Scientist: The target is a recombinase family protein from Streptomyces, possibly just one domain of it: MRIPAQMRRHLPPSTAAYLRCYPYDAAGMPHHHWALDAYARHLNLPLPVVYFDNGRRVHRPEFKRLVRSVAGGQHDIVLIPGPWVFDLHAEQAEQRLRVLTVLGCQVVELPRPPW

The starting binder is a nanobody, numbered sequentially along its chain: QVQLQESGGGLVAAGGSLRLSCAASGNVPGIRQYGWYRQAPGKERELVASILRTGIAYYADSVKGRFTISRDNAKNTVYLAMASLKPEDTAVYYCAANNSLIIRLLDRSVSNYNYWGQGTQVTVSS

Predicted structure:
């Protein structure tokens, strides 16, 4: 089915998730992905559209894509495993967090299991 | 600064219904999450329900299916519709709000919320 560009801008927002793999955490990434899916089901949310940045701290192409999608009205909620996905340094993480929240997106942190 | 004012409490027979209201004033656009807590005599405050700006809601197991949280953004008011009330629902009900940038929807701790109302008494008679 083809959706006109104007109608695509008016589609209901979907849930997003943002994941980041740091070099030392590659083995933990499937766990974070499964935790996000479980959390979305617990909240009765549709499965999130996942934006995943692997490995490289200076190049966040998926975060940039997420920001564009949020600015375009595609998402009103972003799930994260923790604020460290934005940066390991708290001030830089807060800056990225603020970008999403200024655009009207709510950022929801997963609780640690069991919840 | 945010001010919260509850209303709608009272005495009701078991099986009855009440609707609580919480009017928010001040820096309302900064509020990202509202919650309803209750405190029965001799017990700690417990989270009853919470709601995000998007309308996504969480309910304690003890009230699921009986209570509904909702919000009216035009009136800056959050509601708790309570049905099928039981004597165990007797408590002071508190409205709470937070303006945190990150939402922890399932966090039941009172420290998750920055602003609190004065409370409204709900009494359910047997």
């Amino acid at each position: 089915m083809r959706i006109p560009a104007q109608m695509r801008r008016h589609l209901p927002p979907s849930t997003a998730a943002y994941l980041r793999c740091y070099p030392y955490d590659a083995a933990g990434m499937p766990h974070h992905h499964w935790a996000l899916d479980a959390y979305a089901r617990h909240l009765n949310l549709p499965l999130p559209v996942v934006y995943f940045d692997n490995g490289r701290r200076v190049h966040r192409p998926e975060f940039k894509r997420l920001v564009r999608s949020v600015a375009g009205g595609q998402h009103d909620i972003v799930l994260i495993p923790g604020p460290w996905v934005f940066d390991l340094h708290a001030e830089q993480a807060e800056q990225r967090l603020r970008v999403l929240t200024v655009l009207g997106c709510q950022v929801v942190e997963l609780p640690r299991p069991p919840w | 600064q945010v001010q919260l004012q509850e209303s709608g409490g009272g005495l009701v027979a078991a099986g009855g219904s009440l609707r609580l209201s919480c009017a928010a004033s001040g820096n309302v656009p900064g509020i990202r999450q509202y919650g309803w807590y209750r405190q029965a005599p001799g017990k700690e405050r417990e989270l009853v329900a919470s709601i995000l700006r998007t309308g996504i809601a969480y309910y304690a197991d003890s009230v699921k299916g009986r209570f509904t949280i909702s919000r009216d953004n035009a009136k800056n008011t959050v509601y708790l519709a309570m049905a099928s009330l039981k004597p165990e629902d007797t408590a002071v009900y508190y409205c709470a709000a937070n303006n945190s940038l990150i939402i922890r929807l399932l966090d039941r701790s009172v420290s998750n919320y920055n602003y609190w109302g004065q409370g409204t008494q709900v009494t359910v008679s047997s």

Colleague: All structures and binding outcomes here are computed, and none has been measured.

Scientist: Is predicted binding gained or reduced with the binder swaps R53→K and R104→I?

Colleague: Reduced, so the starting design remains the baseline. In CDR2, R53 lies against the target's Q106 and makes a backbone hydrogen bond to it. In CDR3, R104 forms a salt bridge with the target's E109, which isoleucine cannot do. The variant can't be placed reliably on the target, so its contacts are unknown and neither swap can be singled out.

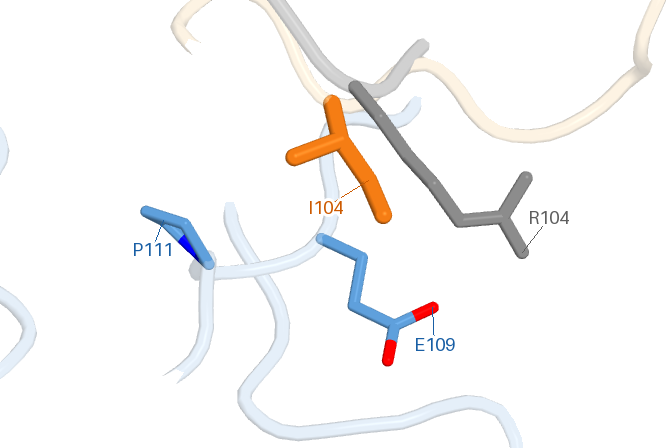
Binder swap R104→I near target E109 and P111, with the old side chain gray, the new one orange and target residues blue. Only one of the repeated predictions is pictured each time, with dashes for its possible hydrogen bonds; the discussion ignores those that don't recur across predictions.

Scientist: Is binding lost with L105→F, in CDR3?

Colleague: No, a gain is predicted, and F105 joins the baseline. Leucine and phenylalanine both rest against L43, on a target helix. The partner is the same, so the contacts alone don't explain the gain, though the broader ring may cover that hydrophobic side chain better.

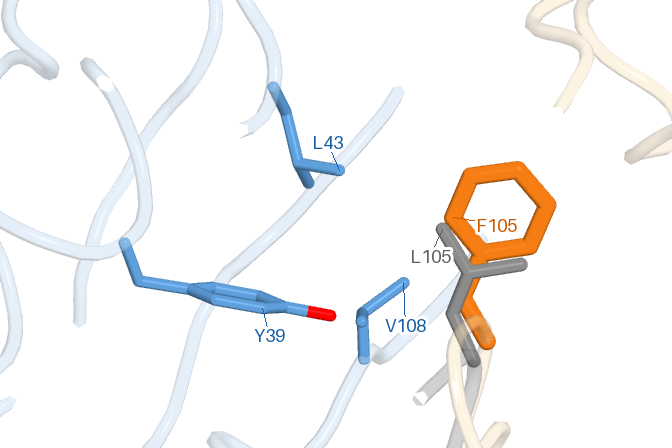
Binder swap L105→F with target Y39, L43 and V108.

Scientist: Would L52→I with R104→G help or hurt the interaction?

Colleague: Hurt, by the prediction, so the baseline stays. In CDR2, L52 only grazes the target's strand residues I77, Q106 and V108, while isoleucine settles against Q106. Binder position 104 is marginal to the target's E109 both before and after. These small contact changes don't reveal which swap is costly.

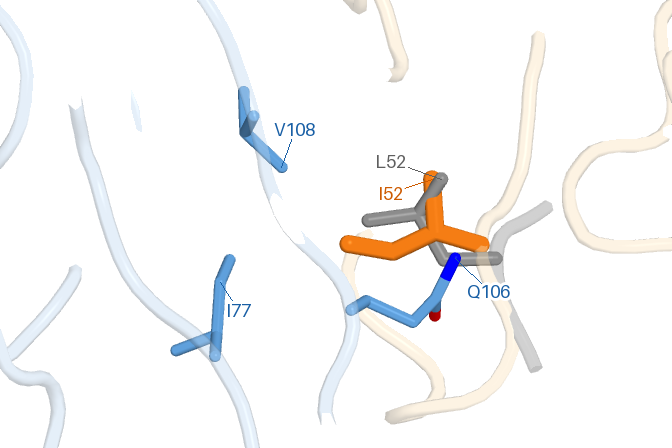
Binder swap L52→I with target I77, Q106 and V108.

Scientist: Is binding gained or reduced with L106→Q, in the binder's CDR3?

Colleague: Neither; predicted binding is about the same, and leucine stays. It leans on the target's helical Y39 and L43. Glutamine gives up L43, hydrogen-bonds to the target's Y39 and H42, and touches Y39 and P111. The polar gains may roughly offset the hydrophobic loss.

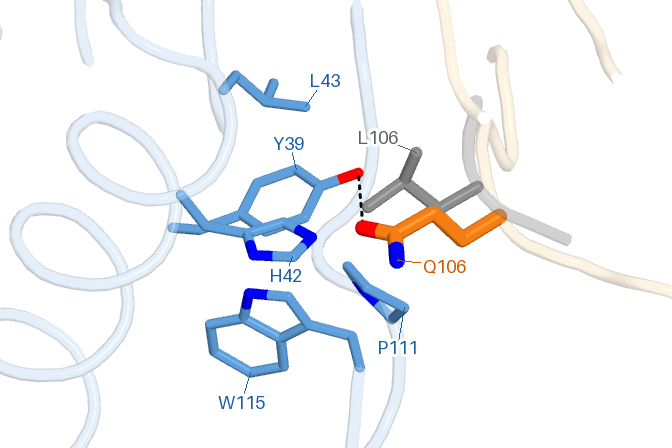
Binder swap L106→Q with target Y39, H42, L43, P111 and W115.

Scientist: Is binding lost with R32→Q and T54→V?

Colleague: No, modelled binding improves, and both enter the baseline. In CDR1, Q32 keeps arginine's backbone hydrogen bond to the target's Q106 and adds a side-chain bond to it, as paired amides can. In CDR2, V54 keeps threonine's contacts with the target's D76 and Q106, backbone bond included, but loses I77. The added bond is a plausible cause, although the swaps aren't separated.

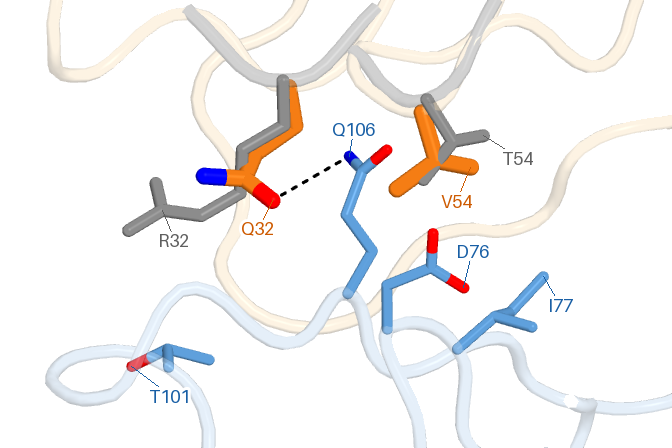
Binder swaps T54→V and R32→Q with target D76, I77, T101 and Q106.

Scientist: Would L52→F help or hurt?

Colleague: It is predicted to hurt badly, and is dropped. The ring presses against the target's I77 and V108, which leucine only brushes. Meanwhile the binder's L106 leaves the target's L43 for P111. That shift suggests the extra bulk disturbs the fit elsewhere.

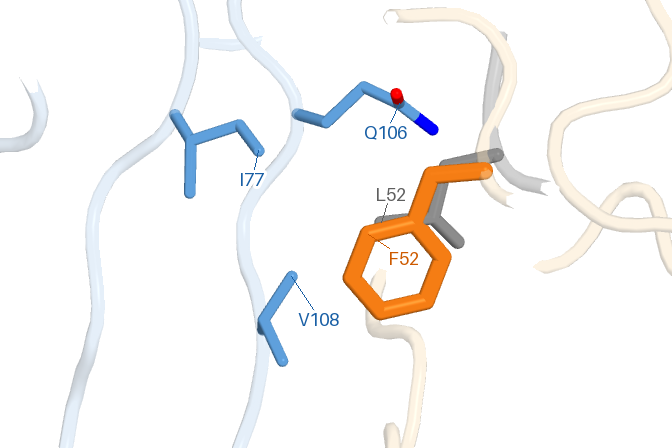
Binder swap L52→F with target I77, Q106 and V108.

Scientist: And with L52→Y, is binding gained or reduced?

Colleague: Sharply reduced in the prediction, so L52 stays. Leucine's light touch on the target's strands gives way to a complex too uncertain to read contacts from. As with phenylalanine, an aromatic ring may be the wrong shape for this space.

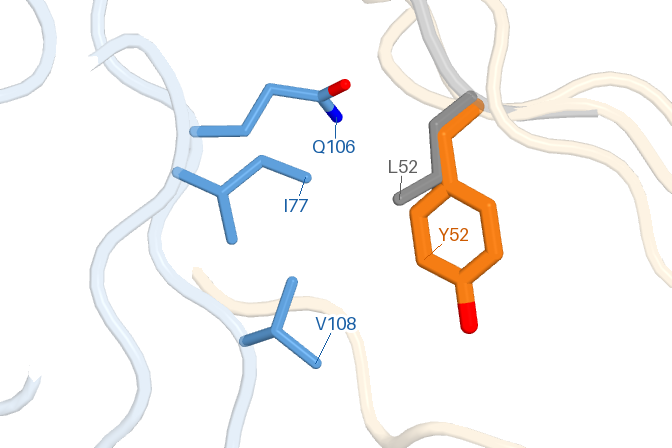
Binder swap L52→Y with target I77, Q106 and V108.

Scientist: Is binding lost when L52→F comes with I56→L?

Colleague: Yes, computed binding declines steeply, and neither is kept. F52 again meets the target's I77 and V108, while CDR2 position 56 touches the target's L45 with either side chain. The binder's F105 gains a main-chain hydrogen bond to target E109, and its L106 reaches target P111. Since F52 alone brings a large loss, it probably accounts for this one.

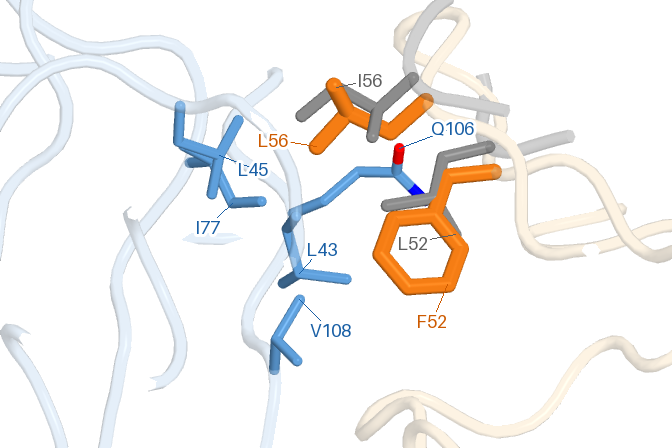
Binder swaps L52→F and I56→L with target L43, L45, I77, Q106 and V108.

Scientist: Would L52→T with L106→K help or hurt?

Colleague: Hurt, with a large predicted loss, so the baseline holds. T52 hydrogen-bonds to the target's Q106, which leucine merely skims. But K106 abandons leucine's contacts with the target's Y39, H42 and L43 and lies against P111. The binder shifts too: I103 loses target Q106, while R104 meets target E109 and F105 meets target V108. Either swap could be responsible.

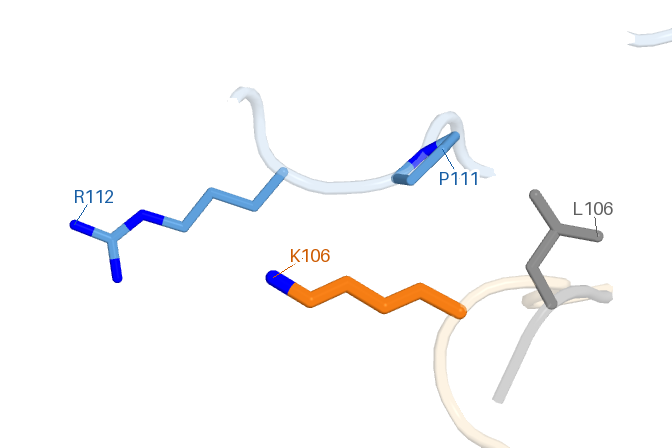
Binder swap L106→K with target P111 and R112, the old binder laid onto the new pose.

Scientist: Is binding gained or reduced with Q32→Y?

Colleague: The prediction is a heavy reduction, so Q32 stays. Tyrosine preserves the backbone bond to the target's Q106 but loses the side-chain one. The binder's I103 also comes away from target Q106 and V108, although R104 gains contact with target E109. Glutamine's slim amide seems to suit this spot better than a bulky ring.

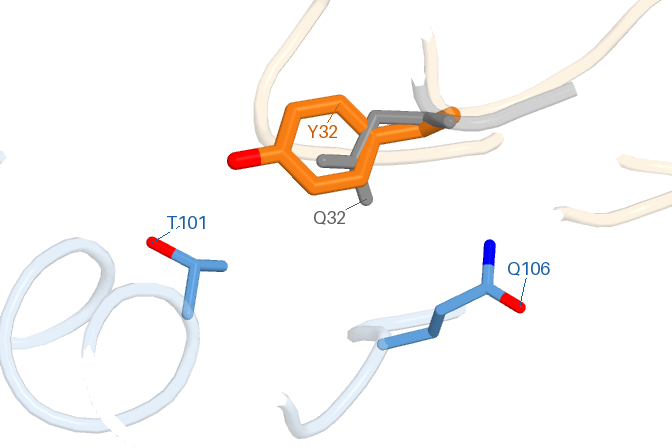
Binder swap Q32→Y with target T101 and Q106.

Scientist: Is binding lost with L106→G?

Colleague: No, it's predicted to be preserved, though without a gain the baseline keeps leucine. Its contacts with the target's Y39, H42 and L43 disappear, and glycine hardly reaches Y39 and W115. Other binder residues may compensate: Y58 meets target H42, F105 makes a backbone bond to target Y39, and D107 touches target P111.

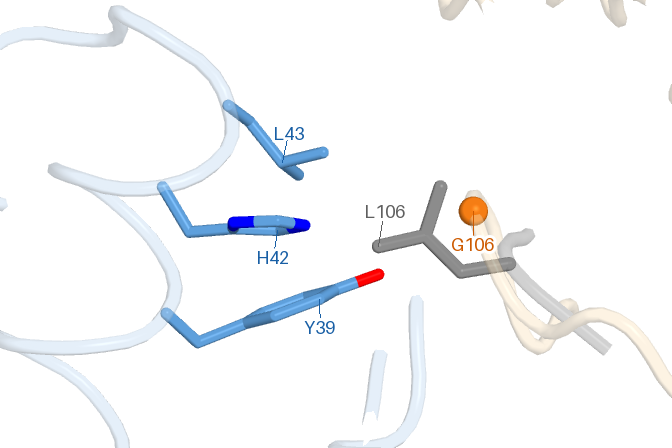
Binder swap L106→G with target Y39, H42 and L43.

Scientist: Would R104→G alone help or hurt?

Colleague: Hurt, in the model, so arginine remains. On this baseline it forms a salt bridge with the target's E109, which glycine scarcely approaches. The binder's I103 also loses target Q106, while I102 and L106 pick up target I80 and P111, respectively. The missing charge pair or a floppier loop could explain the decline, and this swap may have contributed when paired with L52→I.

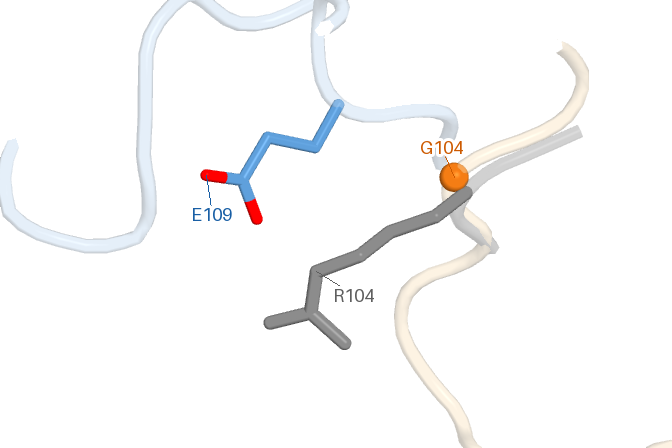
Binder swap R104→G with target E109.

Scientist: Is binding gained or reduced with I103→V and R104→Y?

Colleague: Greatly reduced, as predicted for the pair, and both are discarded. In CDR3, I103 pairs main chain to main chain with the target's strand at V107 and E109, its side chain lying against target Q106 and V108. The shorter valine keeps the pairing but loses those side-chain contacts. Y104 touches and hydrogen-bonds to target E109, but without arginine's salt bridge. Both losses may matter.

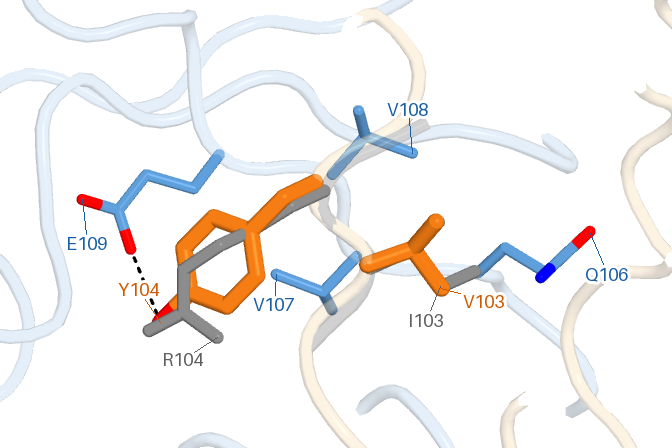
Binder swaps I103→V and R104→Y with target Q106, V107, V108 and E109.

Scientist: Is binding lost with L106→Q on the present baseline?

Colleague: No, predicted binding rises, and the baseline takes it. Leucine's nonpolar contacts with the target's Y39, H42 and L43 become hydrogen bonds to Y39 and H42, with glutamine still resting against Y39. The binder's I102 loses touch with target E109. The same swap was neutral before Q32 and V54 arrived, so its value may depend on context; the similar hydrogen bonds don't explain the difference.

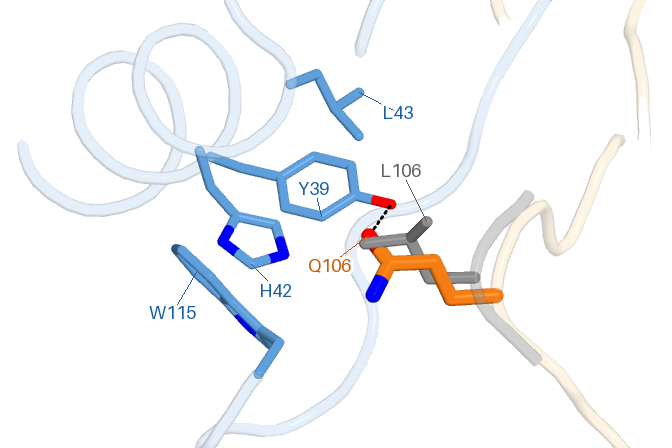
Binder swap L106→Q with target Y39, H42, L43 and W115.

Scientist: Would Y58→K with I102→R help or hurt?

Colleague: Help, according to the prediction, and both carry forward. CDR2 position 58 has no lasting target contact with either residue. In CDR3, I102 touches the target's P83 and L97; arginine keeps P83, gives up L97 and forms a salt bridge with E109. The binder's I103 trades its main-chain bond to target V107 for close contact, and the binder's Q106 loses its bond to target H42 but reaches P111. The salt bridge is an appealing explanation, but K58 may contribute.

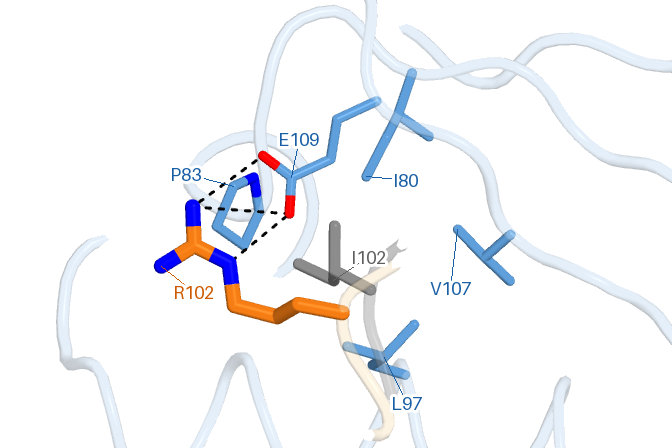
Binder swap I102→R with target I80, P83, L97, V107 and E109.

Scientist: Is binding gained or reduced with I103→P and R104→Y?

Colleague: Modelled binding is much reduced, so the baseline stands. I103 lies along the target's Q106, V107 and V108 with a main-chain bond to E109, which R104 now only brushes. The variant has no dependable placement. Proline lacks a backbone NH and could disrupt strand pairing, but Y104 also appeared in an earlier large loss.

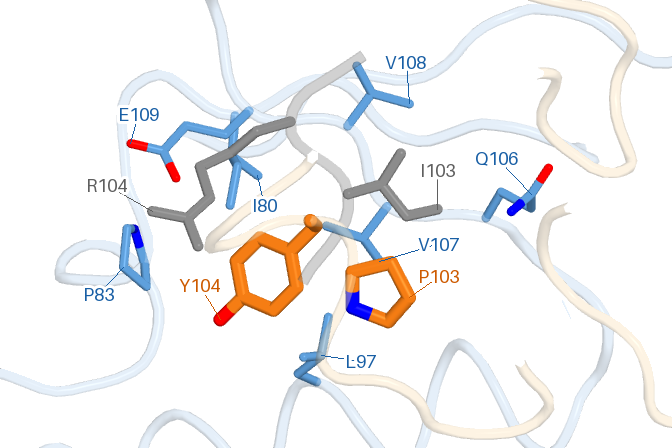
Binder swaps I103→P and R104→Y with target I80, P83, L97, Q106, V107, V108 and E109.

Scientist: Is binding lost with L101→K and R102→K?

Colleague: Yes, a steep decline is predicted, and neither is adopted. In CDR3, L101 nestles against a target helix at E94, L97, R98 and T101. Lysine loses E94 and brings a positive charge near R98. K102 keeps the contact with target P83 and the salt bridge to E109. The binder's I103 reverts to a main-chain bond with target V107, and its Q106 regains the bond to target H42. Position 101 looks the likelier cause, but isn't isolated.

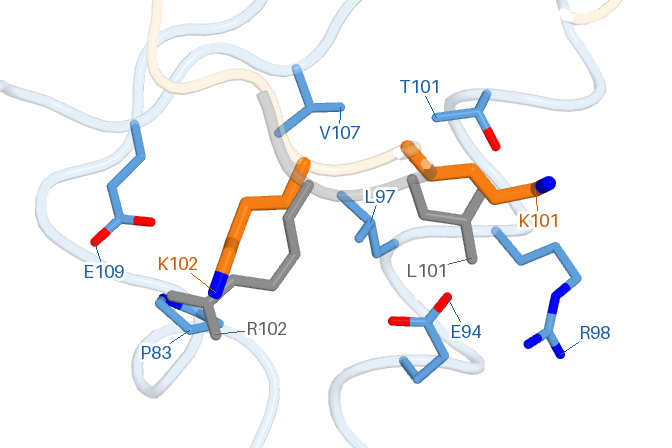
Binder swaps L101→K and R102→K with target P83, E94, L97, R98, T101, V107 and E109.

Scientist: Would Q32→V with L101→A help or hurt?

Colleague: Hurt considerably in the prediction, leaving the baseline unchanged. V32 keeps the backbone bond to the target's Q106 but cannot make the side-chain one. A101 retains only L97 of leucine's patch on the target helix, and the binder's I103 loses contact with target V107. Each swap removes something, so the blame can't be divided.

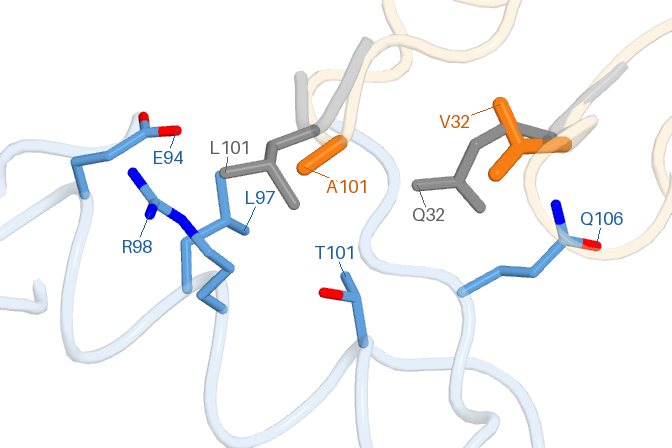
Binder swaps L101→A and Q32→V with target E94, L97, R98, T101 and Q106.

Scientist: Which design comes out best overall?

Colleague: The one carrying R32→Q, T54→V, Y58→K, I102→R, L105→F and L106→Q. It is predicted to bind far better than the start, with a confidently modelled interface: QVQLQESGGGLVAAGGSLRLSCAASGNVPGIQQYGWYRQAPGKERELVASILRVGIAKYADSVKGRFTISRDNAKNTVYLAMASLKPEDTAVYYCAANNSLRIRFQDRSVSNYNYWGQGTQVTVSS

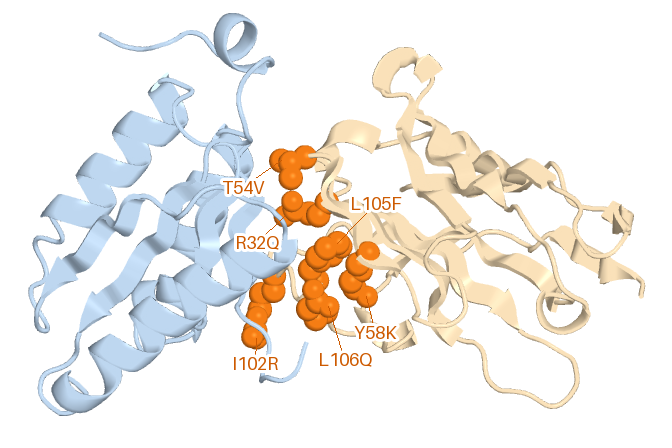
The whole final complex, target pale blue and binder pale orange, with side chains that differ from the start as orange spheres.

Scientist: What does this target want from a binder?

Colleague: The predictions favor a grip centered on its strand from Q106 to E109. The binder's Q32, R53 and V54 converge on target Q106 through backbone bonds, with glutamine adding its amide. Binder I103 supplies strand pairing and a hydrophobic side chain, flanked by arginines at 102 and 104 near the acidic target E109.

Around that center, they favor nonpolar cover: binder L101 on the target helix around L97, F105 on target L43, and I56 on target L43 and L45. Binder position 106 tolerates glycine but does best, in context, with glutamine bonding to target Y39.

They disfavor aromatic rings at binder positions 52 and 32, and glycine at 104. Shortening or charging 101, putting valine or proline at 103, and tyrosine at 104 also look risky, though these appear only in paired swaps.